Editing an antibody Fv against the ApaG domain of human F-box only protein 3

Target, the ApaG domain: VATTGDITVSVSTSFLPELSSVHPPHYFFTYRIRIEMSKDALPEKACQLDSRYWRITNAKGDVEEVQGPGVVGEFPIISPGRVYEYTSCTTFSTTSGYMEGYYTFHFLYFKDKIFNVAIPRFHMACPTFRV

Starting Fv, with heavy (HC) and light (LC) chains each numbered sequentially: VH: QVQLQESGAGLVKPSETLSLTCGVAGGSVGGANSSWIRQPPGKGLEWIGEIRLLGKTNYNPSLKSRVTISVDTSKSQFSLKLSSVTAADTAVYYCARVDHKLNSDRVFAYWGQGTLVTVSS VL: DIQMTQSPSILSASVGDRVTITCRASQSVRGLLAWYQQKPGKAPTLVIYDASKLHSGVPSRFSGTESGTEFTLTISSLQPDDFATYYCQQGKGSSLTFGQGTKLEIK

In silico complex, binder last:
């Protein structure tokens, strides 16, 4: 969870063993992003997501960067009291890794004013099974 | 890496159901958005529909009433059923798949070789 | 639906030429545009994604640009392997749509 101005971003993750393999190593995770603006925010704070940036790092230290327009083919408008959620995925060749990055927004009523909303590092790991 | 291969009957009678499967190797069948795309002989590409991460489907509105796309994770395949076919449905059918690392859920990095399906009366 | 209109339908050119293929969207696709190359009897292959990003393994002579709803694919110096049919594809709408194709032929 992180807050930038009036926008809060929350992340939840899951490991999906049914979509993963050991040979070859392919560990599949989903992440759900929740982007919300306080209902107390001023109406002029309404904004639209333009792009995302991710830095994705596995347990061996291999880094991959992803930058592109929108999220899941969408460009959500975030206004006072609005909540937007989406789910996406990533894979690692290692049993754990992390992601971090930011979204770039512009204000709807001041379209030349852009700003970034940070997404703090979140970790994903294959659960250890104990019996 | 990911390899896709279409299979199914190459000849379908009018009014019947076209049924194809796409086998997925080198990756998990449910782990990325997958689509069916067709190309009538000598013509362009037409997107039929997709099955997204977690099983949600989205279909071309012009075909929606006739299309079903599904996933079978136990067999590492996803499938297309197109009902009530006519000669206009004669085409090469491709399965295609995104690469989540390309930043877009709607860009097809992986394609099968294609299979011709003829609707003959 | 977002309509994608390609021009020209057929382009004749010689090895070494600089060629440009244009694709126009009926409304904004916000940069969610891909270019594919297809050779006869083969599946399409990805060339450009996100309007301007080169797919891995694609030669640097290929490039893409965006201006509003107009997109271009440029090949700076044609090689024999580049003679093929090219399709643009938008990824923003609820339904994905392709341009009708541009056949690039040897002159």
């Amino acid at each position: 969870v992180a807050t930038t101005g009036d926008i809060t971003v929350s992340v939840s993750t899951s490991f999906l063993p049914e979509l993963s393999s050991v040979h070859p190593p392919h560990y599949f995770f989903t992440y759900r992003i929740r982007i919300e603006m306080s209902k107390d925010a001023l109406p002029e704070k309404a904004c639209q997501l333009d792009s995302r940036y991710w830095r994705i790092t596995n347990a061996k230290g291999d880094v991959e960067e992803v930058q592109g327009p929108g999220v899941v083919g969408e460009f959500p408008i975030i206004s006072p009291g609005r909540v937007y959620e989406y789910t996406s995925c990533t894979t690692f060749s290692t049993t754990s890794g992390y992601m971090e990055g930011y979204y770039t927004f512009h204000f709807l009523y001041f379209k030349d004013k852009i700003f970034n909303v940070a997404i703090p590092r979140f970790h994903m790991a294959c659960p250890t099974f104990r019996v | 890496q990911v390899q896709l291969q279409e299979s199914g009957a190459g000849l379908v009678k009018p009014s019947e159901t076209l049924s194809l499967t796409c086998g997925v190797a080198g990756g998990s069948v449910g782990g990325a958005n997958s689509s069916w795309i067709r190309q009538p002989p000598g013509k362009g590409l037409e997107w039929i529909g997709e099955i997204r991460l977690l099983g949600k489907t989205n279909y071309n509105p012009s075909l929606k009433s006739r299309v079903t796309i599904s996933v079978d994770t136990s067999k590492s395949q996803f499938s297309l059923k197109l009902s009530s076919v006519t000669a206009a449905d004669t085409a090469v059918y491709y399965c295609a798949r995104v690469d989540h690392k390309l930043n877009s859920d709607r860009v097809f990095a992986y394609w099968g070789q294609g299979t011709l399906v003829t609707v003959s009366s | 639906d977002i309509q994608m209109t390609q021009s020209p339908s057929i382009l004749s050119a010689s090895v070494g030429d600089r060629v440009t293929i244009t694709c126009r969207a009926s409304q904004s696709v916000r940069g969610l545009l891909a270019w594919y190359q297809q050779k006869p009897g083969k599946a399409p292959t990805l060339v450009i994604y996100d309007a301007s990003k080169l797919h891995s393994g694609v030669p640097s002579r290929f490039s893409g640009t965006e201006s509003g709803t107009e997109f271009t694919l440029t090949i700076s110096s044609l090689q024999p392997d580049d003679f093929a049919t090219y399709y643009c594809q938008q990824g923003k709408g609820s339904s994905l749509t392709f341009g009708q194709g541009t056949k690039l032929e040897i002159k």

Every structure here, and every verdict on binding, is computed rather than measured.

What does HC G31Y + LC K53H do? HC G31 grazes target L19, F28 and C89, and LC K53 hydrogen-bonds to the backbone of target Q67. The pair is predicted to be harmless, but the starting design remains the parent. The pose shifts: the tyrosine only brushes target F28, and the histidine has no steady partner. New contacts, including a hydrogen bond from HC D105 to target G73, may offset the losses.

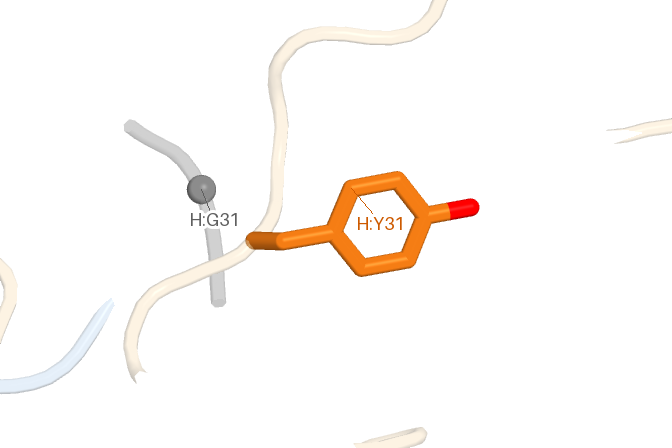
HC G31Y, with the old binder overlaid on the new pose, the old residue gray and the new orange; target residues, blue in close-ups, are too distant to draw. These views use one predicted model apiece and draw its polar contacts as dashes; the text counts only contacts that most of the models share.

How does HC H100T + LC R30M fare? HC H100, in CDR-H3, rests against target C89 and T91, while LC R30, in CDR-L1, lies on target F75 and forms a salt bridge with target D50. The modelled interface deteriorates sharply. No reliable pose emerges, and neither edit can be singled out.

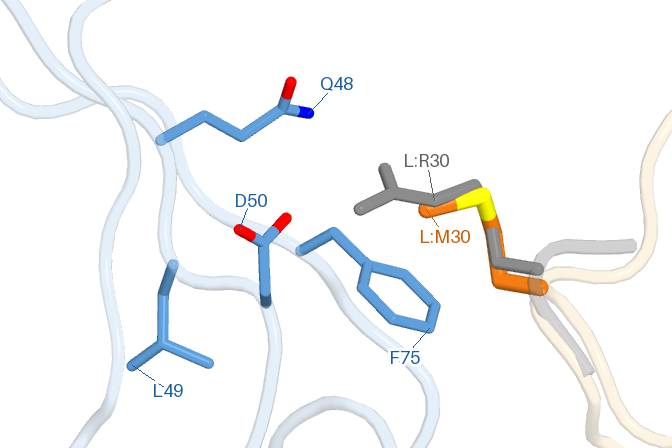
LC R30M with target Q48, L49, D50 and F75.

What about HC G30R, where the CDR-H1 glycine skims target L19? The modelled interface holds level, and the parent stays. Arginine settles against L19, but HC S28 loses its hydrogen bond to that residue's backbone, plausibly an even trade.

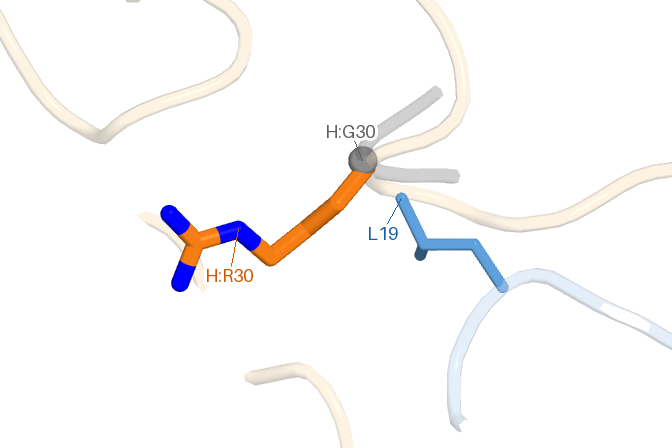
HC G30R with target L19.

What follows from HC K101N + HC N103T? HC K101 lightly contacts target E64 and V66, while HC N103 rests on V66 and hydrogen-bonds through its backbone to target R52. The variant is predicted to be harmful. Its pose is too uncertain to show why.

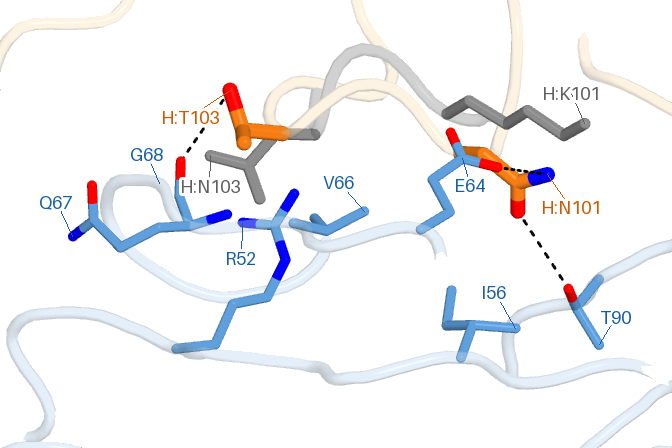
HC K101N + HC N103T with target residues including R52, E64 and V66.

Does HC D105M matter, given that the aspartate sits against target V72? It is predicted to be harmless and is not kept. Methionine meets the same valine, though HC N103 slips off target V66. The negative charge seems dispensable here.

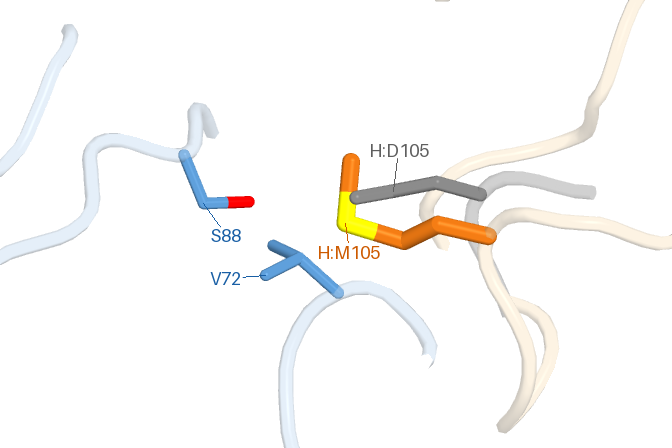
HC D105M with target V72 and S88.

What happens when HC H100S replaces the ring lying on target C89 and T91? The modelled interface deteriorates. Serine hardly reaches C89, and a new hydrogen bond from LC R30 to target Q48 does not compensate. A small polar side chain probably covers this target strand poorly.

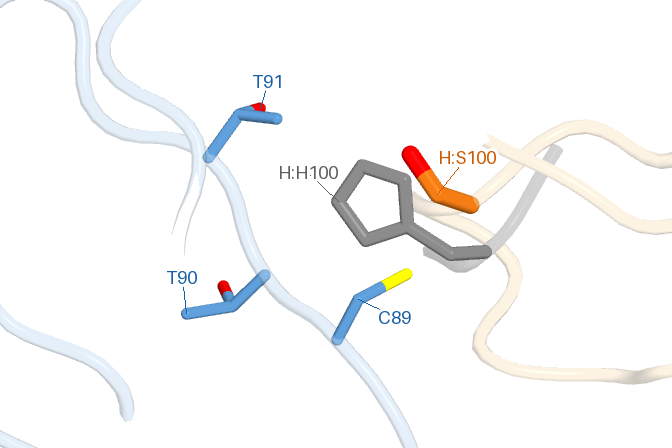
HC H100S with target C89, T90 and T91.

And HC H100Q + LC L32T? The histidine covers target C89 and T91, and the CDR-L1 leucine nestles against target P69, G73 and F75. The pair is predicted to be very harmful, and yields no dependable pose. Both sites may favor nonpolar contact, but their shares of the damage cannot be separated.

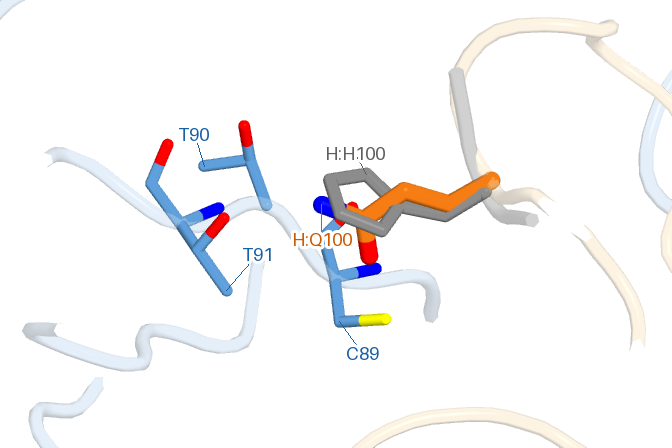
HC H100Q with target C89, T90 and T91.

What comes of HC N33S + HC K101L? The asparagine has no lasting target contact, and the lysine grazes target E64 and V66. The modelled interface is about as good as before, so the parent stays. Serine remains unengaged, while leucine reaches target T90. That gain may balance HC N103 letting go of target R52 and V66, and LC K92 leaving target F75.

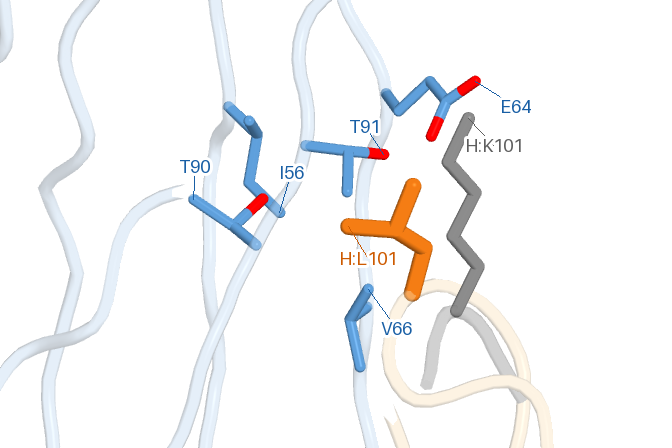
HC K101L with target I56, E64, V66, T90 and T91.

How does HC S28A + HC N103H compare? The serine touches target L19 and hydrogen-bonds to its backbone, and the asparagine engages target R52 and V66. The modelled interface improves slightly, and this variant becomes the parent. Alanine still touches L19, without the bond. Histidine keeps both of the asparagine's contacts and adds a hydrogen bond to target E64, a possible source of the gain, although the edits are not tested apart.

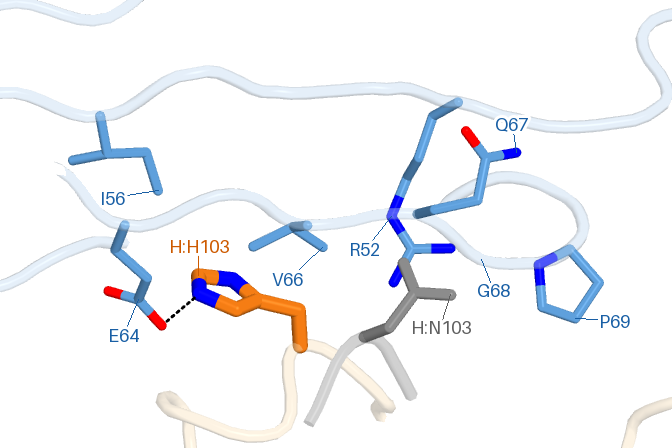
HC N103H with target residues including R52, E64 and V66.

What is the effect of HC G30I + LC L32Q? The glycine skims target L19, and the leucine spans target P69, G73 and F75. The variant is predicted to be harmful. Isoleucine leans on L19, and glutamine keeps P69 and F75 but loses G73. Despite gains elsewhere, including a salt bridge from HC R52 to target E74, a polar amide may be costly on this nonpolar patch, though the isoleucine could also contribute.

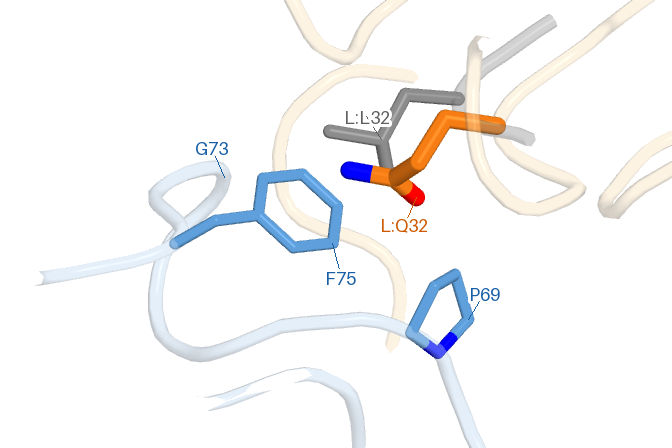
LC L32Q with target P69, G73 and F75.

Where does HC H100L + LC R30L lead? In this parent, the histidine contacts target C89 and T91 and hydrogen-bonds to the latter, while the arginine engages target D50 and F75. The pair is predicted to be harmless and is not kept. HC L100 lies against target F28 and C89, and LC L30 retains F75. Neither lost polar interaction appears essential, though opposing effects could cancel.

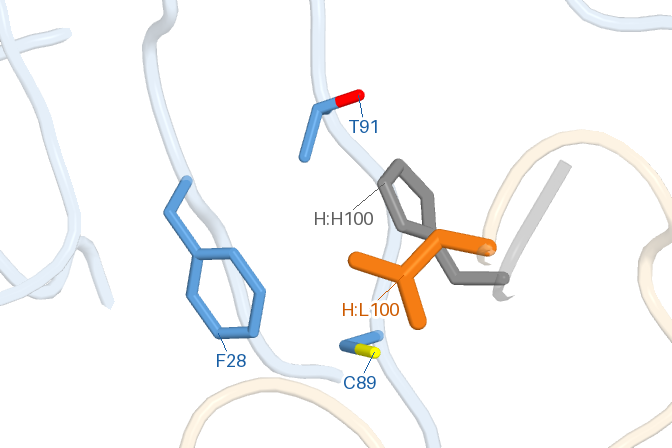
HC H100L with target F28, C89 and T91.

What does HC H100V do alone, replacing the same histidine on target C89 and T91? It is predicted to be helpful and is carried forward. Valine fits against target C89 and T90. Meanwhile HC H103 reaches target I56, and target G73 gains both a contact with HC R106 and a backbone-to-backbone hydrogen bond with LC G93. A compact nonpolar side chain may cover the strand better than serine while letting nearby loops settle closer.

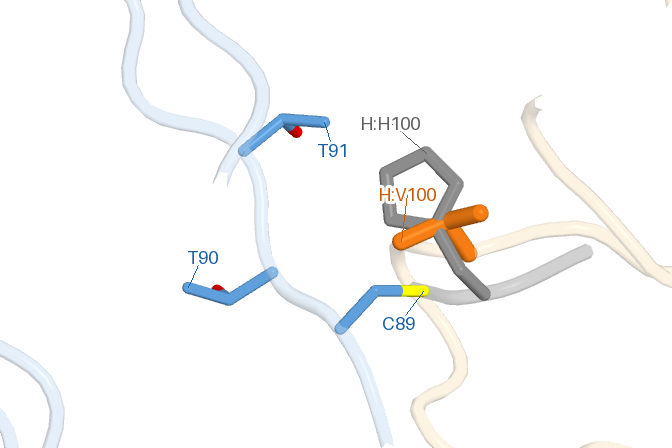
HC H100V with target C89, T90 and T91.

How about HC G30R + HC L53F? The glycine brushes target L19, and the CDR-H2 leucine rests on target F28, S88 and C89. The modelled interface improves, and both edits join the parent. Arginine now forms a salt bridge with target E18, and the broader phenylalanine adds target T30 to the leucine's contacts. LC R30 also gains a hydrogen bond to target Q48. Either edit could contribute, although HC G30R alone makes little difference in the starting design.

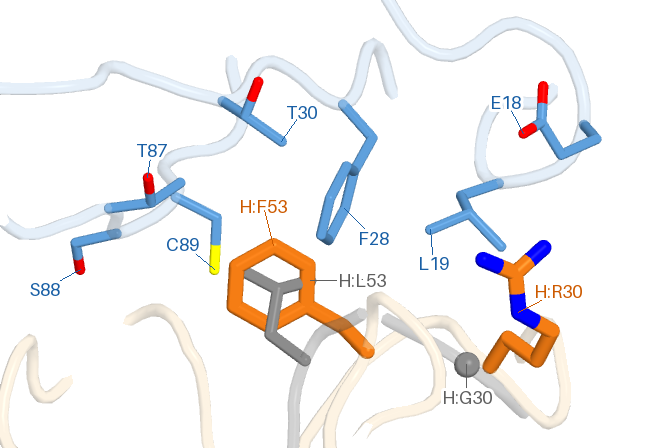
HC G30R + HC L53F with target residues including E18, F28, T30 and C89.

What results from LC R30G, when that arginine hydrogen-bonds to target Q48, pairs with target D50 and lies on target F75? The edit is predicted to be helpful, and the variant becomes the parent. Glycine only grazes target P69 and F75, so the contacts do not explain the gain. Perhaps immobilizing and desolvating the arginine costs more than its interactions return, or glycine relaxes the loop.

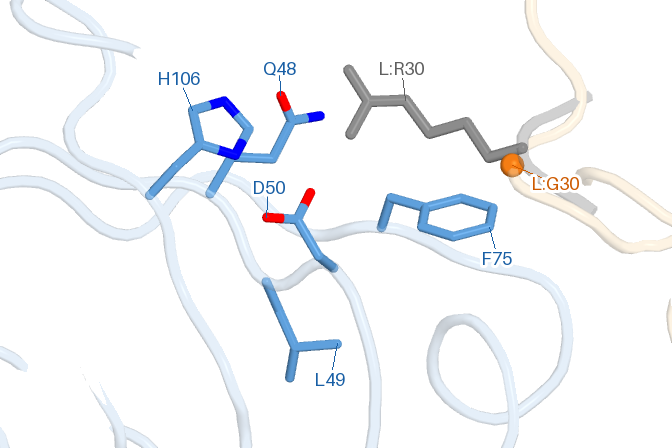
LC R30G with target Q48, L49, D50, F75 and H106.

What if HC F53L restores leucine in place of the ring on target F28, T30, S88 and C89? The reversal is predicted to be harmless, and the parent keeps phenylalanine. Leucine holds F28 and C89, while HC K101 gains a hydrogen bond to target T91. The aromatic ring thus seems optional in this setting.

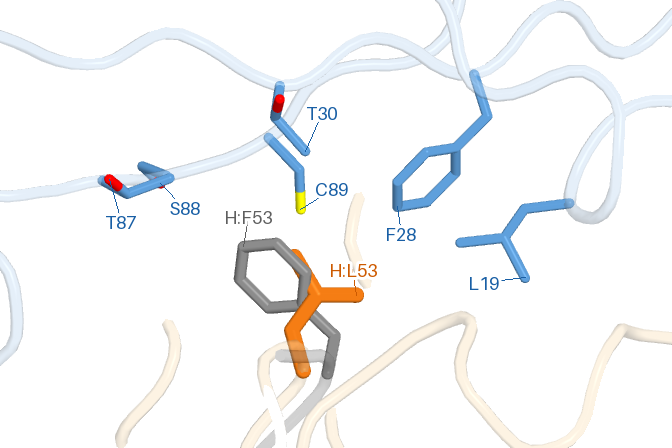
HC F53L with target residues including F28, T30, S88 and C89.

And if HC V100H restores histidine where valine meets target C89 and T90? The modelled interface probably deteriorates, so valine stays. Histidine contacts target F28 instead, and HC H103 trades target I56 for E64. This fits the idea that a compact nonpolar residue seats CDR-H3 better.

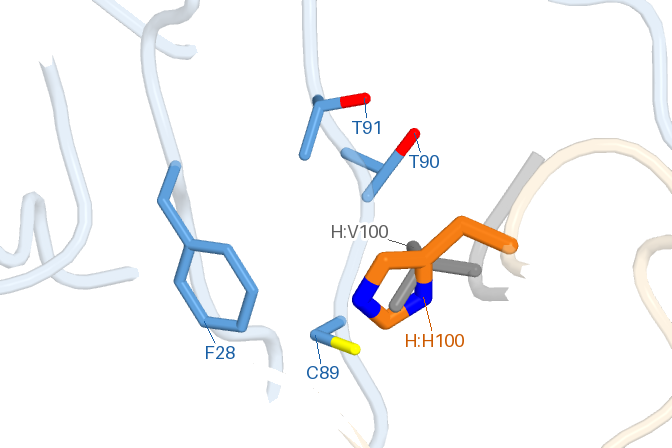
HC V100H with target F28, C89, T90 and T91.

What does HC S104F change, where serine just brushes target R52? The modelled interface holds steady, and the edit is not kept. Phenylalanine finds no consistent partner, suggesting that its bulk goes unused, although HC K101 reaches target E64 and HC H103 engages target T90.

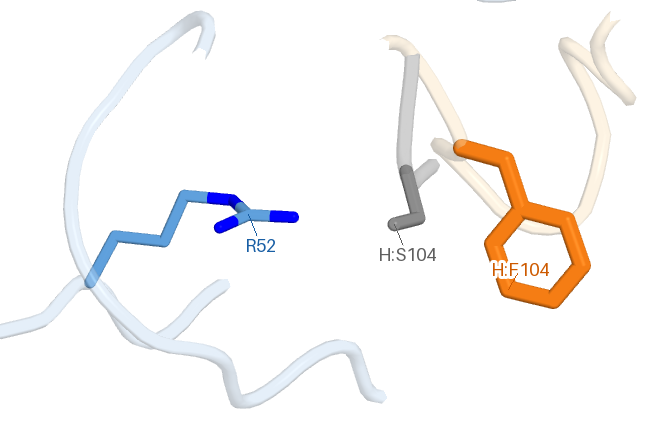
HC S104F with target R52.

The best design carries HC S28A + HC G30R + HC L53F + HC H100V + HC N103H + LC R30G, and its modelled interface improves greatly on the start: VH: QVQLQESGAGLVKPSETLSLTCGVAGGAVRGANSSWIRQPPGKGLEWIGEIRFLGKTNYNPSLKSRVTISVDTSKSQFSLKLSSVTAADTAVYYCARVDVKLHSDRVFAYWGQGTLVTVSS VL: DIQMTQSPSILSASVGDRVTITCRASQSVGGLLAWYQQKPGKAPTLVIYDASKLHSGVPSRFSGTESGTEFTLTISSLQPDDFATYYCQQGKGSSLTFGQGTKLEIK

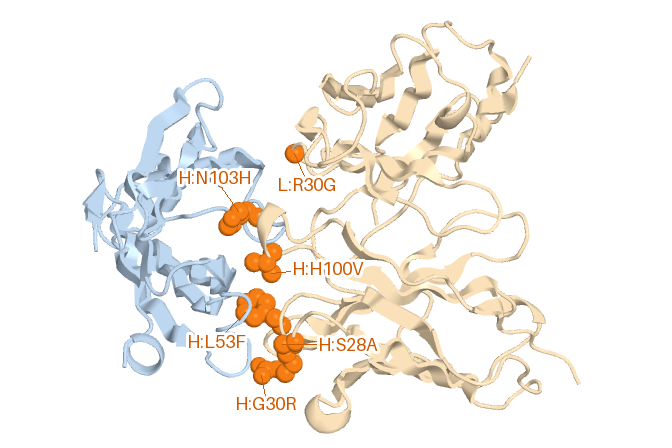
The final complex, with the target pale blue, the binder pale orange and side chains that differ from the start as orange spheres.

For this target, the predictions favor nonpolar cover over the strands bearing F28, C89 and T90, supplied by a compact valine at HC 100 and either leucine or phenylalanine at HC 53. Histidine suits HC 103, lying on target I56 and V66 while its backbone bonds to target R52, though its benefit is seen only together with alanine at HC 28, beside target L19.

Around target P69, G73 and F75, the predictions favor leucine at LC 32 and glycine over arginine at LC 30, with LC D50, LC K92 and LC G93 adding contacts. They disfavor serine at HC 100. Threonine or glutamine at HC 100 or LC 32, and HC K101N + HC N103T, also look best avoided, though that evidence comes only from paired edits.